# An antibody Fv against a GIY-YIG nuclease family protein

The target is a GIY-YIG nuclease family protein from an Acetobacteraceae bacterium.

Target sequence: MPSSGMGRYYPLTNEEISQAVKVTRPGAYALGHINKGSAFCVDYIGRSDADLADCLKKHAEAKQYPYFKFMCLKSAKAAFEKECNLYHDFKPDGNDKHPEDSKGNTKEKCPRCPKI

Starting heavy (HC) and light (LC) chains, each numbered sequentially: VH: QVQLQQSDAELVKPGASVKISCKASGYDSTGYKLHWVKQKPEQGLEWIGYIIIYYDILKYNEKFKGKATLTADKSSSTAYMQLNSLTSEDSAVYFCKMGKLGYWGQGTTLTVSS VL: DIVMTQSQKFMSTSLGNRVSVTCKASQNIYKRLAWFQQKPGQSPKTLIYSASTRASGVPDRFTGSGSGTDFTLTINNVQSEDLAEYFCQQQYPFPRTFGGGTKLEIK

Computed backbone of the complex, before any changes:
């Protein structure tokens, strides 16, 4: 079972996001649910290039996922790379396509895709 | 605008194999999950699995493991589904579908006739 | 696997009427539900995804509602071209599963 490296999970609500994500930073996140064994199961992988809390609150308002994990990262580039690694590790059911950077350049900048 | 063009209808004998194709055209279509769905009259729709053409990432419905094999050729933007050890229960219309949006192929009718 | 149940196999209505097609999930799927329309002899067409978001090009008379386990597709001002079978589908987790379908007949 792959590890996300993102620590504990939180209920995906505006209140929980504000309490957990106290800085305005880029970051990666996993959205998911809890199974019968109380384990977090990844359903969706995403990132924020600037304001992780704002991005998570939009997901909370969409009400598609009950829980989240997150990791603040030092740059948009680090967030994109972490998002790609998580995507390849978990192959989450909720993502319709592979992550894209801010310019739509996906395949050449992902650390896990073959270089062609 | 994404378009999905499937191969023609097949009439095959029990025990044979068949390979159905789905060619994706349109901007950057090979990075999306391309799903396969089986439809039998009176039994409805069943999800078989997906493949992402560009990354060759796939997942199967457990029910179809061993029956279906999903492959792709990214140079031609084409996904393939091979169905093995055919029986009359495999007679159905098979669709490919791009992502969660509304892009469906036209369907491929498979008839397995003894 | 999540079982999707459409309790009415057939529905009959008249032009201009309002009809509701229902769909029930065997467990909480939040808003992870899609509705498809399939006209005779055609491929399915996505009407609604994420329970209530209309797909591009779908007329406003089609609306989706519900969350959790109980979902409804409402067709207002039914038109003759709405003669079709309607399927719900839970979108994830995989395997995706479909309801048994509801055939709408126009008198």
């Amino acid at each position: 079972m792959p590890s996300s490296g993102m620590g504990r999970y939180y209920p995906l609500t505006n209140e929980e996001i504000s309490q957990a994500v106290k800085v305005t930073r880029p970051g990666a996140y996993a959205l998911g649910h809890i199974n019968k064994g109380s384990a977090f199961c990844v359903d969706y992988i995403g990132r924020s290039d600037a304001d992780l809390a704002d991005c998570l609150k939009k997901h909370a308002e969409a009400k598609q996922y009950p829980y989240f994990k997150f990791m603040c990262l030092k740059s948009a580039k680090a967030a994109f790379e972490k998002e790609c690694n998580l995507y390849h590790d978990f192959k989450p059911d909720g993502n319709d396509k592979h992550p894209e950077d801010s310019k739509g350049n996906t395949k050449e900048k992902c650390p896990r895709c073959p270089k062609i | 605008q994404v378009q999905l063009q499937q191969s023609d209808a097949e009439l095959v004998k029990p025990g044979a194999s068949v390979k159905i194709s789905c060619k994706a055209s349109g901007y950057d279509s090979t990075g999306y999950k391309l799903h396969w769905v089986k439809q039998k009259p009176e039994q409805g729709l069943e999800w078989i699995g997906y493949i992402i053409i560009y990354y060759d990432i796939l997942k199967y419905n457990e029910k179809f493991k061993g029956k279906a094999t999903l492959t792709a050729d990214k140079s031609s933007s084409t996904a393939y589904m091979q169905l093995n050890s055919l029986t009359s229960e495999d007679s159905a219309v098979y669709f490919c579908k791009m992502g969660k949006l509304g892009y469906w192929g036209q369907g491929t009718t498979l008839t397995v006739s003894s | 696997d999540i079982v999707m149940t459409q309790s009415q196999k057939f529905m009959s209505t008249s032009l201009g009427n309002r009809v509701s097609v229902t769909c029930k999930a065997s467990q909480n799927i939040y808003k992870r539900l899609a509705w498809f329309q399939q006209k005779p002899g055609q491929s399915p067409k996505t009407l609604i995804y994420s329970a209530s978001t209309r797909a591009s090009g779908v007329p406003d008379r089609f609306t989706g509602s519900g969350s959790g386990t109980d979902f409804t597709l409402t067709i207002n001002n039914v038109q003759s071209e709405d003669l079709a079978e309607y399927f719900c589908q839970q979108q994830y987790p995989f395997p995706r599963t479909f309801g048994g379908g509801t055939k709408l007949e126009i008198k």

All structures and effects on binding described here are computational predictions, and none has been measured.

## The light-chain loops and the edge of CDR-H2

The first mutant combines LC Y30I and K31R in CDR-L1 with LC F94I in CDR-L3, and is predicted to bind far worse than the starting design. Originally, LC Y30 lies against target Q64 and P66, LC K31 grazes target A62 to Q64, and LC F94 rests on target D93, hydrogen-bonding to it through its own backbone. The mutant cannot be placed reliably. Losing aromatic surface may matter, but the replacements cannot be judged separately.

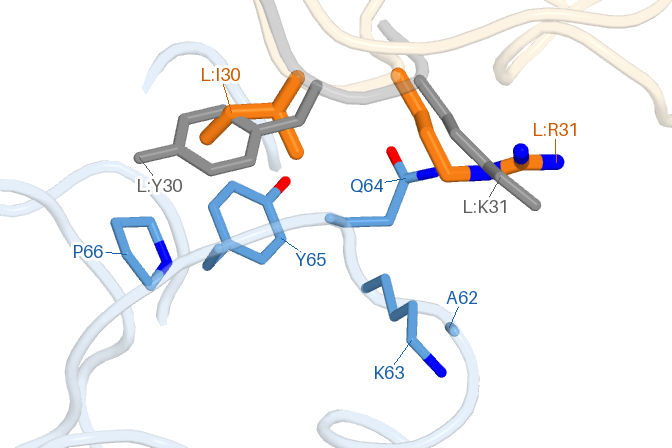
LC Y30I and K31R beside target A62 to P66, with old side chains gray, new ones orange and target residues blue. The close-ups each come from a single predicted structure, whose polar contacts are dashed; some don't hold up in repeat predictions, and the text doesn't count them.

With HC Y54L in CDR-H2 and LC R32T in CDR-L1, predicted affinity falls sharply. HC Y54 leans on target K107, and LC R32 hydrogen-bonds to the backbone of target Q64, a reach that threonine would struggle to match. No dependable complex emerges, so either replacement could be responsible.

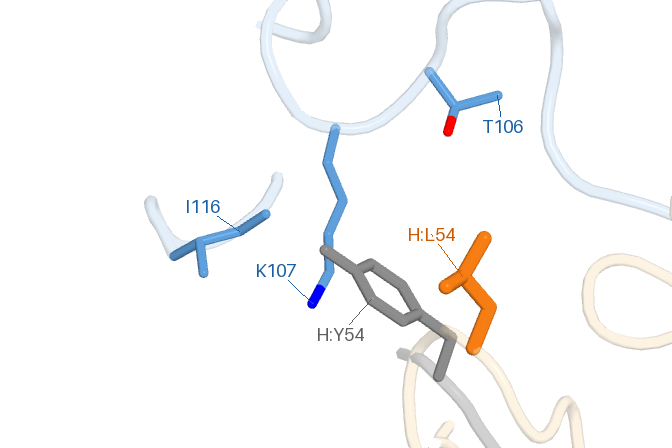
HC Y54L near target T106, K107 and I116.

LC Y92Q, in CDR-L3, has a positive predicted effect and gives the new working design. The tyrosine hydrogen-bonds to target Q64 and Y65 and lies against Y65, D93 and G94. Glutamine keeps the Y65 bond and D93 contact while adding a bond to target D43, on a strand. Its flexible amide probably suits this polar site better than a rigid ring. Elsewhere, LC F94 loses its backbone bond, but LC K31 forms one with target K63, and HC Y55 gains contact with target H88 and a bond to H98.

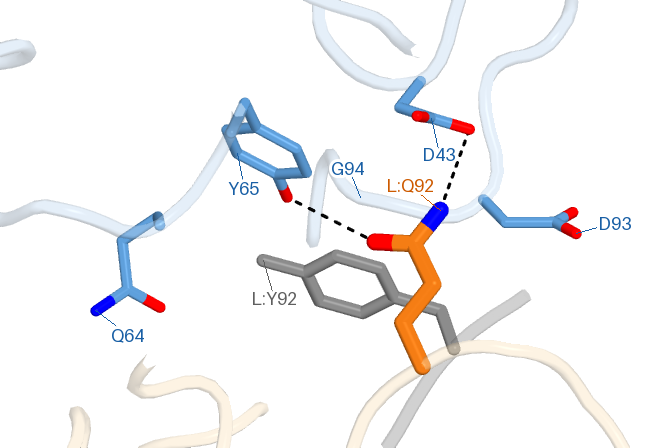
LC Y92Q among target D43, Q64, Y65, D93 and G94.

The next mutant, LC Y30N, is predicted to bind much worse than the working design. Asparagine still touches target Q64 but loses P66. Aromatic rings stack well against proline, and a small amide probably cannot supply that surface.

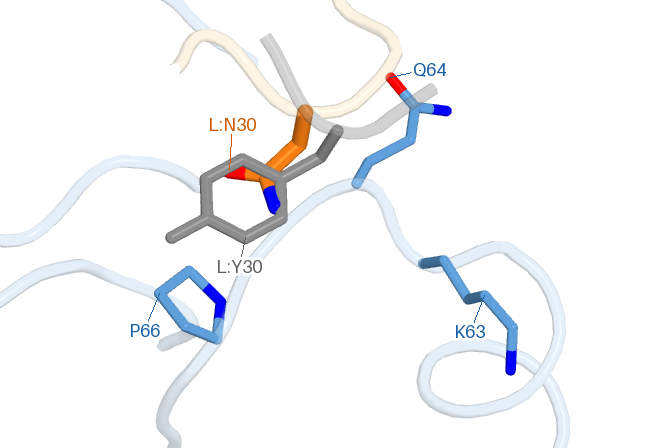
LC Y30N beside target K63, Q64 and P66.

## The heavy-chain loops and their light-chain neighbors

Pairing HC I57F in CDR-H2 with LC S50M in CDR-L2 increases predicted affinity, and both enter the working design. HC I57 contacts target K91, whereas phenylalanine also reaches Y87 on a target helix, plausibly extending the nonpolar contact. LC M50 settles against target Q64, which serine only brushes. This mutant alone cannot apportion the gain.

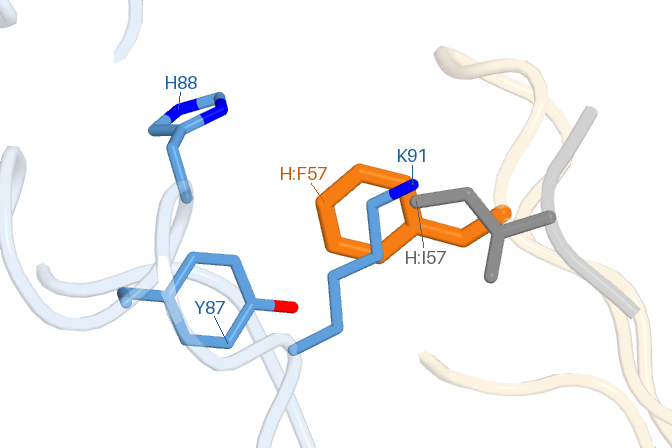
HC I57F beside target Y87, H88 and K91.

For HC T30L and G31Y in CDR-H1, together with LC F94M, the predicted effect is neutral, and none is kept. HC position 30 loses its faint contact with target K107. HC position 31 trades a backbone bond with target H98 for contact with K115, while LC M94 touches target D93 as phenylalanine does. HC D28 gains a salt bridge to target K115, but HC Y54 leaves target K107 and C113, so gains and losses may cancel.

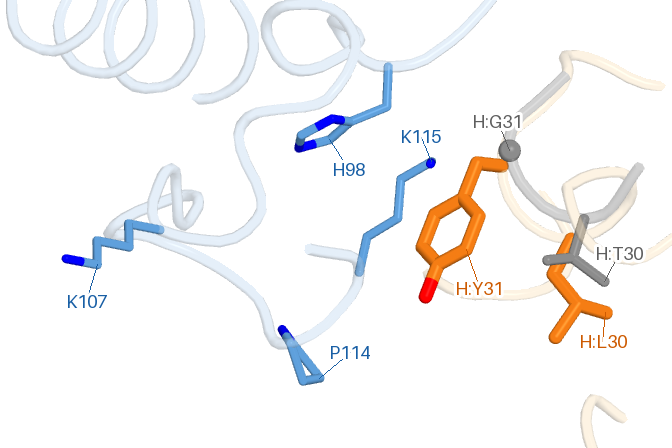
HC G31Y and T30L near target H98, K107, P114 and K115.

LC K31Y with LC Q92N has a strongly negative predicted effect. Tyrosine stays against target K63 but loses the backbone bond that the lysine residue makes there. Asparagine, one methylene shorter than glutamine, holds target D43 but no longer bonds to Y65. LC Y30 also slips off target Q64. Either replacement could be loosening the light chain's grip.

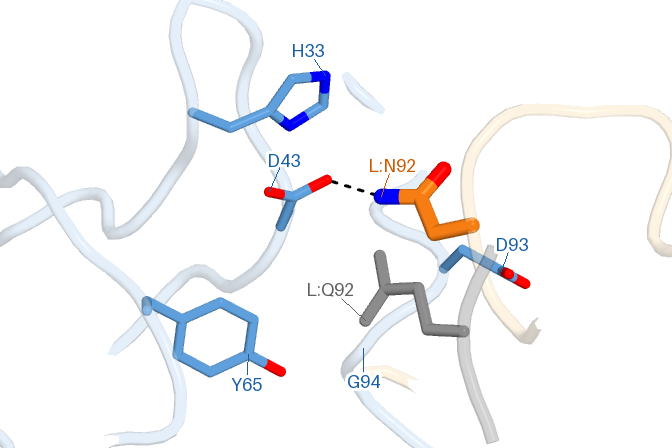
LC Q92N among target H33, D43, Y65, D93 and G94.

Predicted affinity is essentially unchanged by LC F94Y, so phenylalanine stays. Tyrosine keeps the contact with target D93 and adds a hydrogen bond to its backbone. That bond may merely replace one with water.

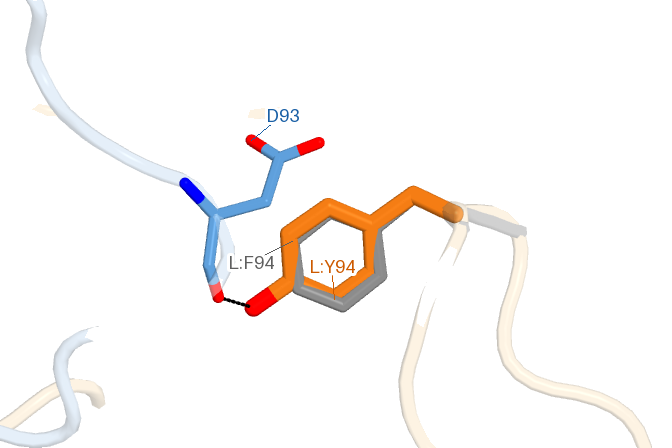
LC F94Y beside target D93.

HC Y54R is predicted to bind about as well as the working design and is not retained. Here tyrosine contacts target K107 and C113 and bonds to the backbone of P114, while arginine only skims T106. Since losing all this costs so little, this edge of the interface appears to contribute little.

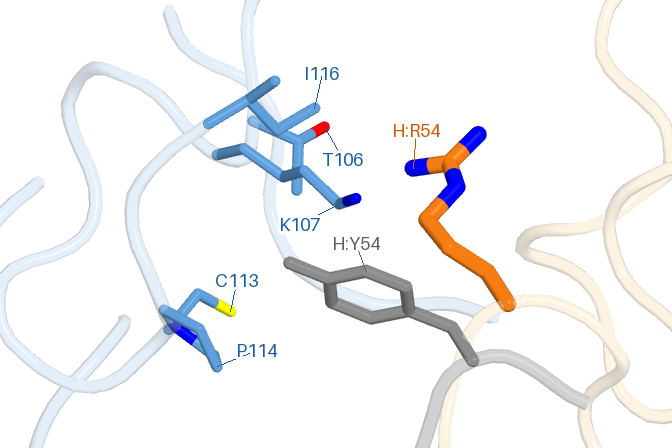
HC Y54R near target T106, K107, C113, P114 and I116.

## Around target Q64, Y65 and H98

Predicted affinity decreases when LC M50S and LC Q92A are combined. Serine gives up most of the contact with target Q64. Alanine cannot make glutamine's bonds to target D43 and Y65, and scarcely reaches D93. LC R32 gains a salt bridge to target D43 and LC R96 a bond to the target D93 backbone, apparently without making up the loss.

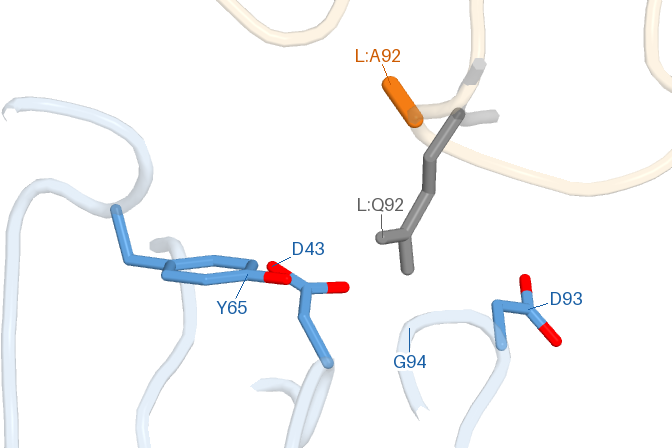
LC Q92A near target D43, Y65, D93 and G94.

On its own, LC M50S has a neutral predicted effect, and the working design keeps methionine. The contact with target Q64 fades and LC K31 loses its backbone bond to target K63, while HC F57 picks up target H88. This reversion points to LC Q92A as the cause of the preceding loss, and to HC I57F as the main source of the earlier paired gain.

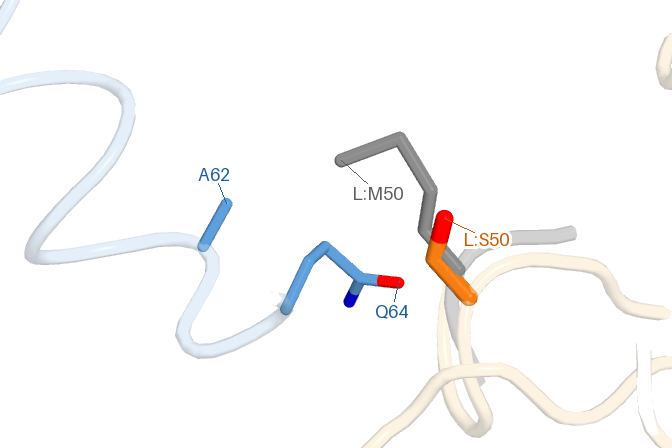
LC M50S near target A62 and Q64.

HC Y55W, in CDR-H2, leaves predicted affinity about the same and is not carried forward. Both rings lie against target H88, H98 and C113, but only tyrosine hydrogen-bonds to H98. Aromatic coverage may matter more here than that bond.

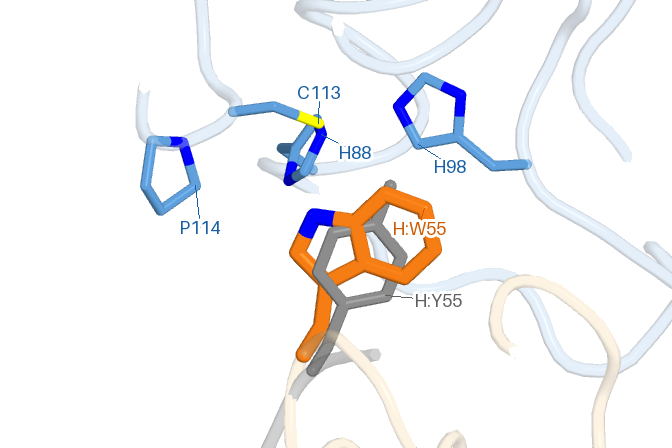
HC Y55W among target H88, H98, C113 and P114.

With LC Y30I alone, the mutant is predicted to bind far worse. Like asparagine, isoleucine keeps target Q64 and loses P66. Its neighbors suffer too, as LC K31 releases target K63 and LC R32 no longer rests against target Q64. A polar and a nonpolar replacement now give the same result, suggesting that the ring's reach and flat face are what count. This replacement could also account for the first mutant's loss.

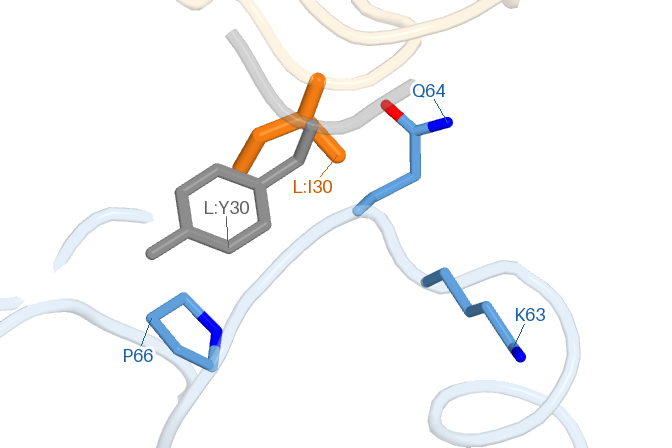
LC Y30I beside target K63, Q64 and P66.

## Around the target's E100, D93 and K63

The predicted effect of HC D28N in CDR-H1 with LC F94G is strongly negative. HC D28 sits near target E100, so removing its charge should ease repulsion, while glycine removes the side chain that covers target D93. The complex cannot be modelled with confidence. Glycine is the likelier culprit, since it may also make CDR-L3 floppier, but neither replacement is tested alone.

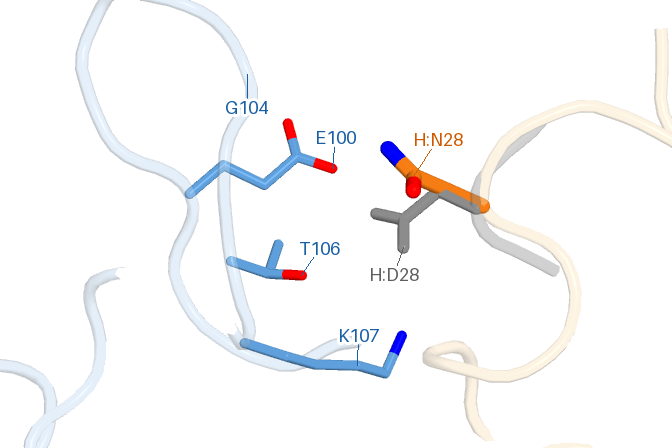
HC D28N, laid onto the earlier design's pose, near target E100, G104, T106 and K107.

A mutant with HC I52G in CDR-H2, HC K100R in CDR-H3 and LC K31R is predicted to bind better, and becomes the working design. Glycine gives up only a marginal contact with target Y87. HC R100 loses lysine's bond to the target G94 backbone but keeps its contact and backbone bond with D96. LC R31 preserves the interactions with target K63 and adds a bond to the backbone of A62, a good partner for a guanidinium group. HC Y50 now bonds to target D93, while HC K33 loses its bond to that residue's backbone. The gain belongs to the set, since no replacement is isolated.

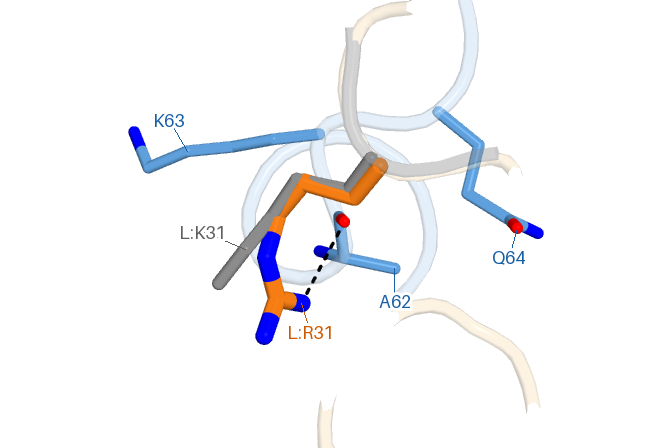
LC K31R beside target A62, K63 and Q64.

## What this target wants from a binder

The best design carries HC I52G, I57F and K100R with LC K31R, S50M and Y92Q. It has a confidently modelled interface and is predicted to bind far better than the start.

Final sequences: VH: QVQLQQSDAELVKPGASVKISCKASGYDSTGYKLHWVKQKPEQGLEWIGYIGIYYDFLKYNEKFKGKATLTADKSSSTAYMQLNSLTSEDSAVYFCKMGRLGYWGQGTTLTVSS VL: DIVMTQSQKFMSTSLGNRVSVTCKASQNIYRRLAWFQQKPGQSPKTLIYMASTRASGVPDRFTGSGSGTDFTLTINNVQSEDLAEYFCQQQQPFPRTFGGGTKLEIK

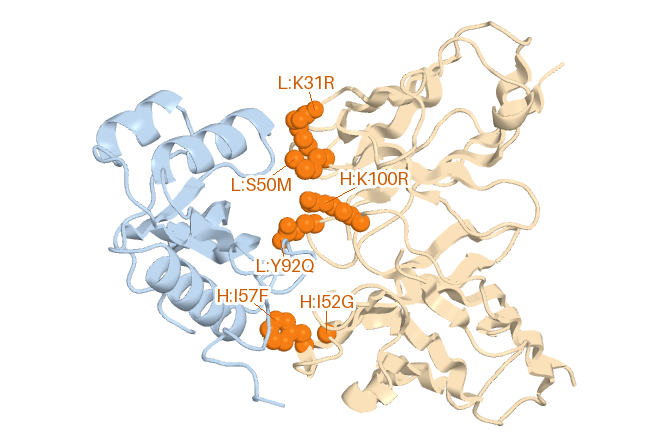
The whole final complex, with the target pale blue, the binder pale orange and side chains that differ from the start as orange spheres.

The predictions favor a binder that holds two target loops together. At target K63 to P66, they favor tyrosine at LC 30 to cover the proline, with arginines at LC 31 and 32 bonding to the target backbone. LC 92 is best served by glutamine, long and polar enough to link target D43 and Y65.

Along target K91 to H98, the modelled interface rests on backbone bonds from HC G31, K33 and R100, with HC Y32 against target D96 and K97. Target D93 takes a salt bridge from HC K59, a hydrogen bond from HC Y50 and cover from an aromatic ring at LC 94. Aromatic side chains also suit HC 55 and 57, against target Y87, H88 and H98.

HC 54 and LC 50 appear tolerant. The predictions argue against smaller, nonaromatic residues at LC 30 and against shortening LC Q92. Less certainly, since these come only in combinations, they disfavor glycine at LC 94, threonine at LC 32 and tyrosine at LC 31.